The target is the Rieske iron-sulfur subunit of the cytochrome bc1 complex from Nocardiopsaceae.

Target sequence: MSRRRLLGTAGAAAAVTAVSACGEPPSPQEVRRGHVVGQTTDVPEGGGKVFSHSKLVVTQPEEGEYKAFSAACTHGGCTVQEVDGEVIRCLCHGSEFDMVSGEPLAGPAKEPLAPFTVTIDGTDIILD

Starting nanobody, numbered sequentially along the chain: ELQLVESGGGLVQAGGSLTVSCAASGDISNIKSMGWSRQAPGKERELVAEITNKGKIKYADTVKGRFTISRDNAKNTLYLQMNSLKPEDTAMYYCAALQRLTAGKSKKHWGQGTQVTVSG

Folding the sequences together gives this model.
């Protein structure tokens, strides 16, 4: 008599959300379509954010416009570390890339960062 | 085309001060940031200080508290005031500007550099 109603009613709604945790996390270099890279609230206007876990850098050159690139520096495979002064910087050897196009602006790197496309859904940045 | 010309470098004793300047001329439209980088012989170029068109300033940790970047928009001139100079500040100092071009691409422009030598 003591358990029937408490067990049956409480578990249904909350447990459904916990079961979805069976999904596999992506590897550091593995990017799958529909992956949430991060949130737009982390990407400053006129700047950008390095999402190290996804190995992507996302920039917002103008309000509401987002660009995405591989965070792998084309000179030696270092992960780029920051976006400042409207450039993406790899501090390993001083390479700089345009936050709009990913093209090299300075330093030993001679090739652009590999481009990716993203879709904004609410505040979610979703890899296409 | 945007041109950048540095001046004011020279020889200075350790503990002294020096100001270097960078005059911008030609096509000065759509400059998004300006800054100073330096390169000592046998070393890689490093960012020293940078100021954006919105006035945000960044300094390298090695120069914080000693160097001050500033900009005179009326003269299109960038300054770097260098105080408490050390021998390790010896380098060629380069002015740089990031310009947004009409095709939606950016170009980074560099001056020829001005030598700063700190003795003692």

All structures and binding effects described here are computed, not measured.

The first variant has asparagine in place of Lys58, a binder CDR2 residue that forms salt bridges with the target's Glu82 and Asp84 and lies near its Arg89. This binder is predicted to roughly match the starting design, which remains the running best. Asn58 only grazes target Asp84, and binder Arg100 loses its salt bridge to target Asp98. The lysine's attractions may be partly offset by repulsion from Arg89, making it cheap to lose.

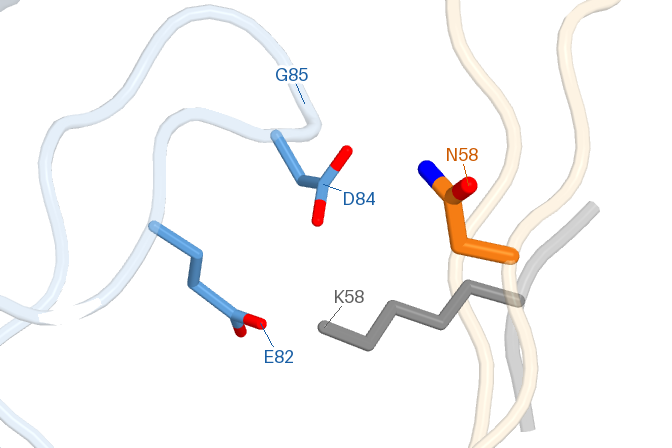
Asparagine (orange) in place of binder Lys58 (gray), with target Glu82, Asp84 and Gly85 in blue. These views use one predicted model apiece and draw its polar contacts as dashes; some don't hold up in repeat predictions, and the text doesn't count them.

The next variant puts arginine in place of Glu50 in CDR2 and phenylalanine in place of Leu98 in CDR3. Glu50 pairs with the target's Arg89, while Leu98 rests against its Glu86, Val87 and Leu105. Together the swaps seem to diminish predicted affinity. No reliable pose emerges. Charge repulsion or crowding by the ring could be responsible, but the two cannot be separated.

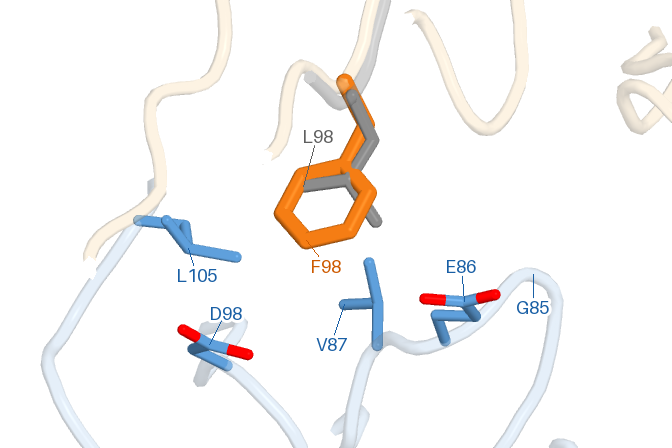
Phenylalanine in place of binder Leu98, with target Glu86, Val87 and Leu105.

Arginine in place of Lys32 in CDR1 comes with proline in place of Ala103 in CDR3. The lysine lies against target Glu86, and the alanine has no lasting contact. In the model, the pair seems to help binding, and both swaps enter the running best. Arg32 still lies against Glu86 and adds a salt bridge to it, while Pro103 makes no steady contact. The new bridge is a plausible cause, though proline may also stiffen its loop.

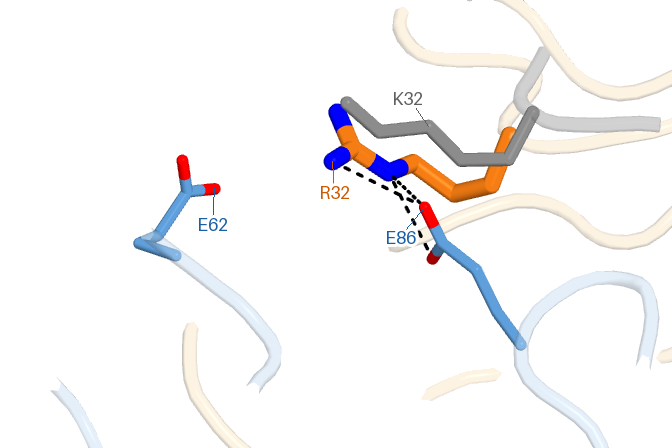
Arginine in place of binder Lys32, with target Glu62 and Glu86.

Tryptophan in place of Ser106 alters a CDR3 residue that hydrogen-bonds to target Asp98. When this swap is modeled, the complex is strongly destabilized relative to the running best. The binder has no dependable placement, probably because the large indole does not fit where serine sits against the target's strand.

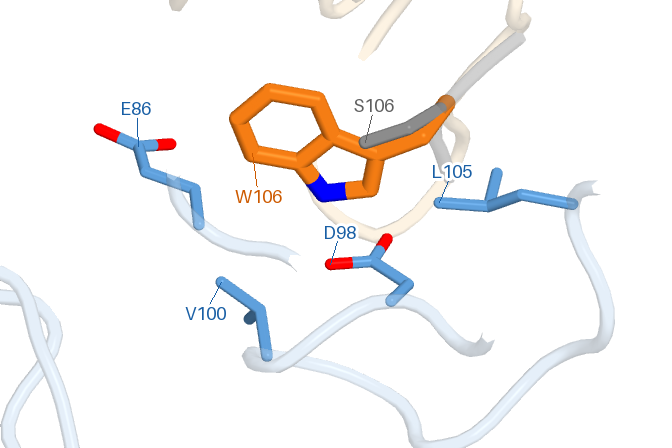
Tryptophan in place of binder Ser106, laid onto the earlier design's pose, with target Asp98, Val100 and Leu105.

Arginine in place of Lys58 keeps the positive charge of the binder residue that bridges to target Glu82 and Asp84. The change seems to hurt predicted binding, so lysine stays. The pose is too uncertain to show why. Since asparagine is tolerated in the starting design, an awkward fit of the broad guanidinium group is likelier than a simple loss of salt bridges.

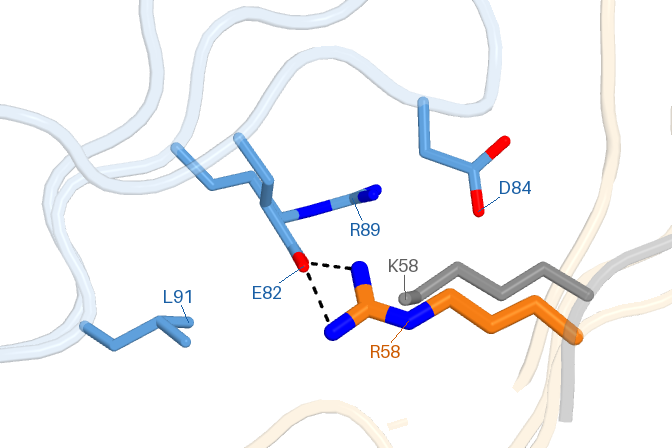
Arginine in place of binder Lys58, with target Glu82, Asp84 and Arg89.

Asparagine in place of Arg32 shortens and neutralizes the CDR1 side chain that leans on target Glu86 and pairs with its charge. With this swap, computed binding gets much worse than that of the running best. No trustworthy pose is found, but asparagine presumably lacks both the reach and the charge to hold the glutamate.

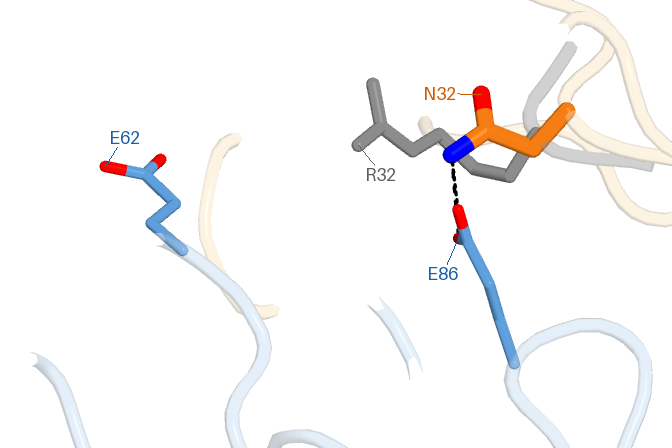
Asparagine in place of binder Arg32, with target Glu62 and Glu86.

Threonine in place of Arg32 gives the same binder position, opposite target Glu86, a small branched side chain. This binder is predicted to underperform the running best by a wide margin. Its placement is again unresolved. Two short, neutral residues faring alike suggests that length, positive charge or both matter here.

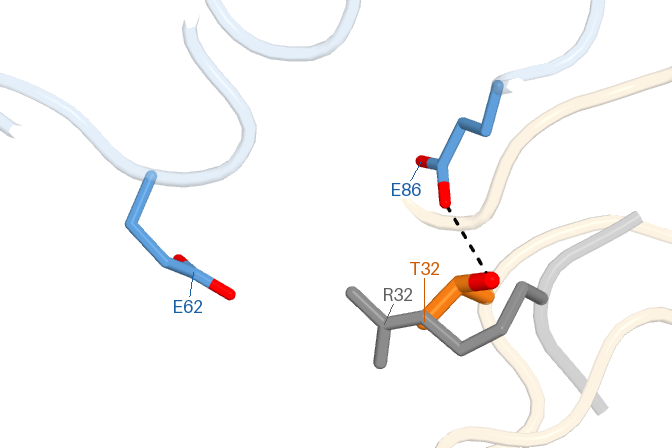
Threonine in place of binder Arg32, with target Glu62 and Glu86.

One position along CDR1, glutamine goes in place of Ser33, which only brushes target Gly85. The swap seems to enhance predicted affinity greatly and joins the running best. Gln33 settles against Gly85 and hydrogen-bonds to the backbone of target Asp84 and Glu86. The longer side chain apparently carries its amide to main-chain groups that serine reaches poorly, at a turn where glycine leaves the backbone accessible.

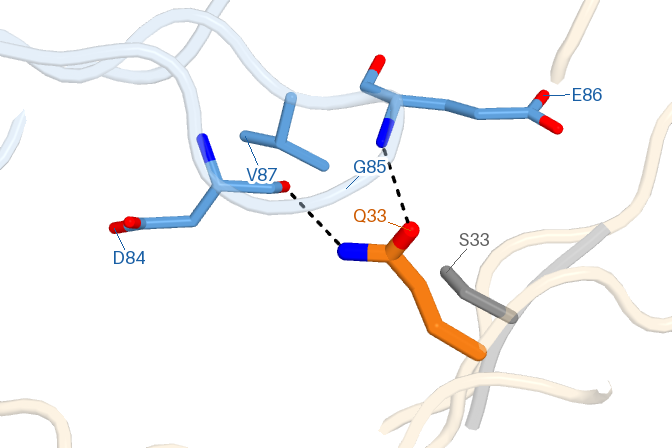
Glutamine in place of binder Ser33, with target Asp84, Gly85 and Glu86.

Another variant combines aspartate in place of Thr52 in CDR2 with glutamate in place of Leu98 in CDR3. Thr52 skims target Gly85, and Leu98 sits against target Glu86 and Leu105. In the model, the pair seems to hurt binding severely, and neither swap is kept. There is no firm pose to inspect. Both add negative charge beside an acidic turn and one removes a hydrophobic contact, so either could be to blame.

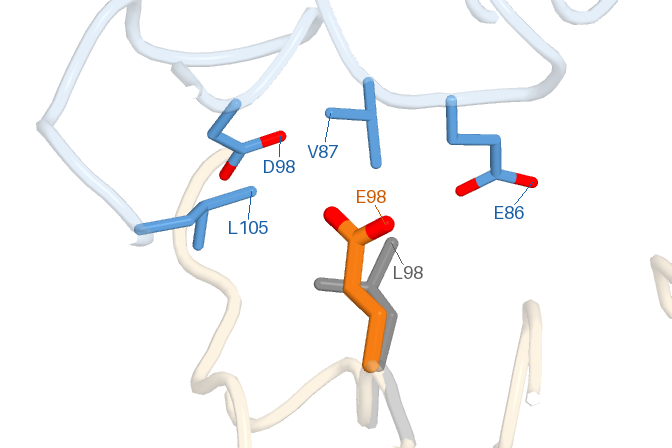
Glutamate in place of binder Leu98, laid onto the earlier design's pose, with target Glu86, Asp98 and Leu105.

Glutamate in place of Gly104 adds a side chain where CDR3 lightly meets target Asp98, Val100 and Ser101. When it is modeled, the complex is stabilized, and this variant becomes the running best. Glu104 keeps those faint contacts and just reaches target Lys67, while binder Ser106 gains a backbone hydrogen bond to target Asp98. With so little direct contact, the benefit may come from steadying the loop by replacing a flexible glycine.

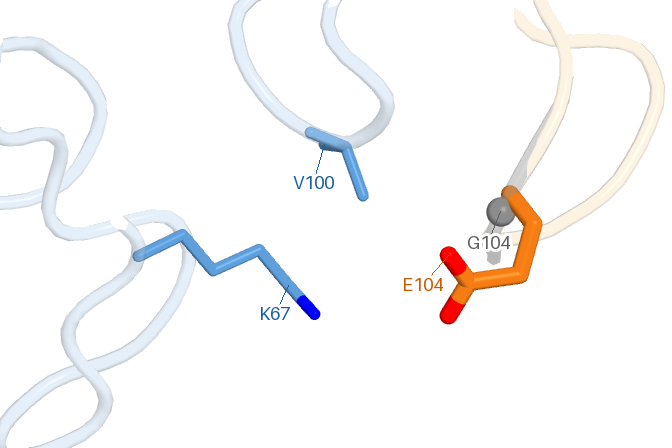
Glutamate in place of binder Gly104, with target Lys67 and Val100.

Arginine in place of Glu50 now comes with glutamate in place of Lys107 in CDR3. Binder Glu50 bridges to target Arg89 while lying near the like-charged Asp84, and Lys107 scarcely contacts target Leu105. The double change seems to hurt predicted binding badly, so the running best stands. Arg50 pairs with Asp84 instead, and binder Leu98 gains contact with target Val87. However, binder Gln33 loses its hydrogen bonds to the target backbone, and binder Arg100 loses its bridge to target Asp98. These losses probably outweigh the gains, though neither swap can be singled out.

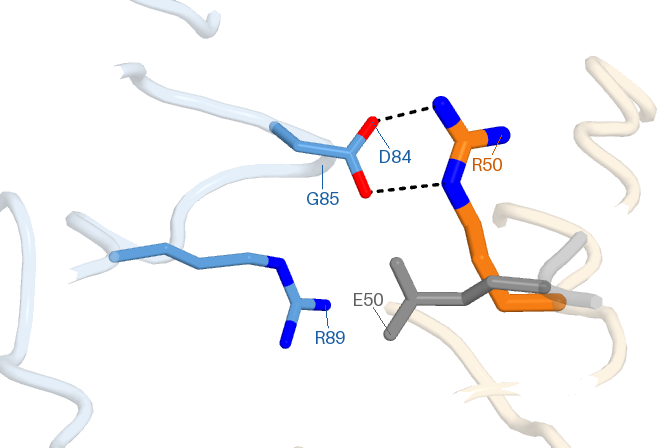
Arginine in place of binder Glu50, with target Asp84, Gly85 and Arg89.

Leucine in place of Glu104 and tyrosine in place of Lys107 exchange two charged CDR3 residues for more hydrophobic ones. The glutamate grazes target Lys67, Asp98, Val100 and Ser101, and the lysine grazes target Leu105. For this pair, computed binding gets far worse than that of the running best. No convincing pose results, and the light original contacts do not explain so large a drop.

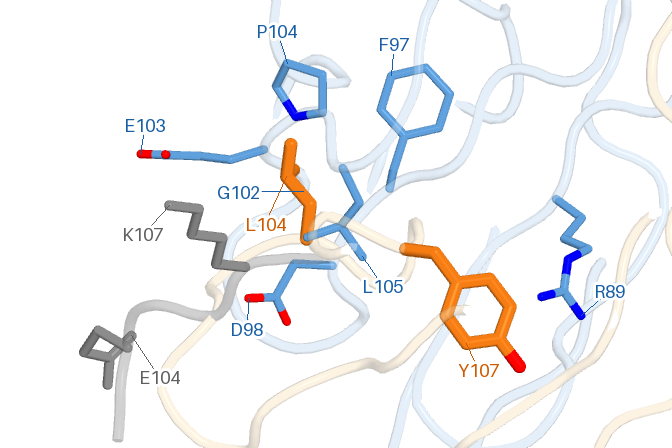
Leucine and tyrosine in place of binder Glu104 and Lys107, laid onto the earlier design's pose, with target Asp98, Glu103 and Leu105.

Threonine in place of Met34 in CDR1 accompanies alanine in place of Ser106 in CDR3. Met34 has no stable target contact, whereas Ser106 hydrogen-bonds to target Asp98 through both backbone and side chain. This binder is predicted to outperform the running best, and both swaps are carried forward. Thr34 likewise makes no steady contact, Ala106 only brushes target Asp98 and Leu105, and binder Leu98 no longer rests on target Glu86. The contacts do not account for the gain, but they suggest that the serine's hydrogen bonds are dispensable.

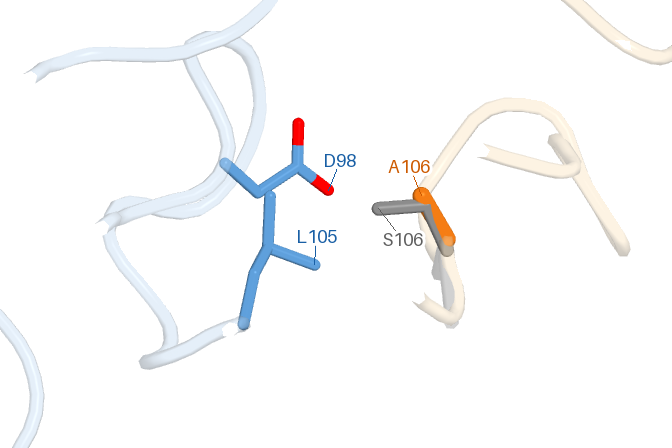
Alanine in place of binder Ser106, with target Asp98 and Leu105.

Serine in place of Glu104 removes the binder's charge near target Lys67, Asp98, Val100 and Ser101. The swap seems to leave predicted affinity intact, and the running best keeps glutamate. Ser104 loses the touch on Lys67 but retains the other light contacts, so attraction to that lysine probably contributes little.

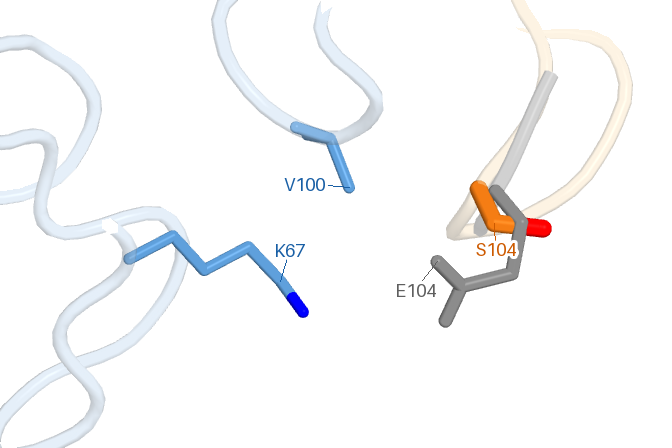
Serine in place of binder Glu104, with target Lys67 and Val100.

Aspartate in place of Glu104 keeps the charge but shortens the binder side chain that grazes target Lys67 and the patch around Val100. In the model, this seems not to matter for binding, and glutamate stays. Asp104 makes the same faint contacts as serine, which fits the idea that replacing glycine matters more than the choice among these polar residues.

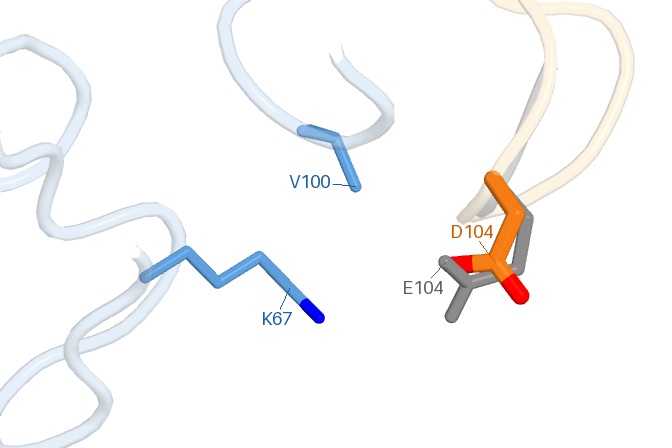
Aspartate in place of binder Glu104, with target Lys67 and Val100.

The best design overall carries Arg32, Gln33, Thr34, Pro103, Glu104 and Ala106. It has a confidently modeled interface and is predicted to bind far better than the start.

Its sequence: ELQLVESGGGLVQAGGSLTVSCAASGDISNIRQTGWSRQAPGKERELVAEITNKGKIKYADTVKGRFTISRDNAKNTLYLQMNSLKPEDTAMYYCAALQRLTPEKAKKHWGQGTQVTVSG

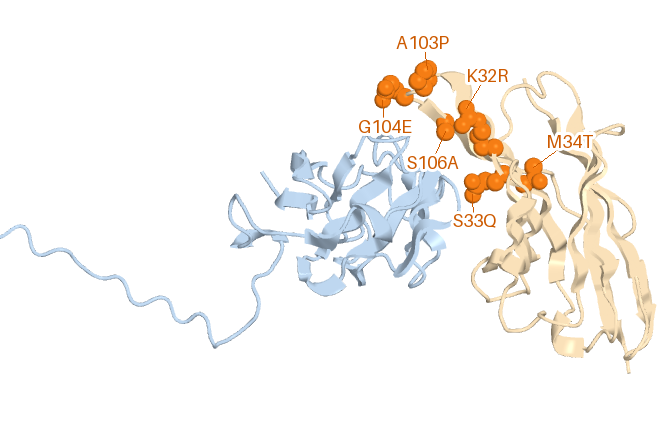
The whole final complex, with the target pale blue, the binder pale orange and the side chains that differ from the start as orange spheres.

The predictions favor a binder that meets this largely acidic surface with long, basic side chains. Binder Arg32 pairs with target Glu86, Arg100 with target Glu86 and Asp98, and Lys108 with target Glu96, although the latter two positions are never varied. Binder Lys58 bridges to target Glu82 and Asp84 but appears less essential. Glutamine at binder position 33, reaching the backbone around target Gly85, brings the clearest predicted gain. The models also favor keeping Glu50 opposite target Arg89 and Leu98 against target Leu105, with a polar residue at binder position 104 and a small one at 106.

On the binder, the predictions disfavor short neutral residues at 32, arginine at 58 and tryptophan at 106. Arginine at 50, aspartate at 52, phenylalanine or glutamate at 98, leucine at 104, and glutamate or tyrosine at 107 are also suspect, though each is seen only alongside another swap.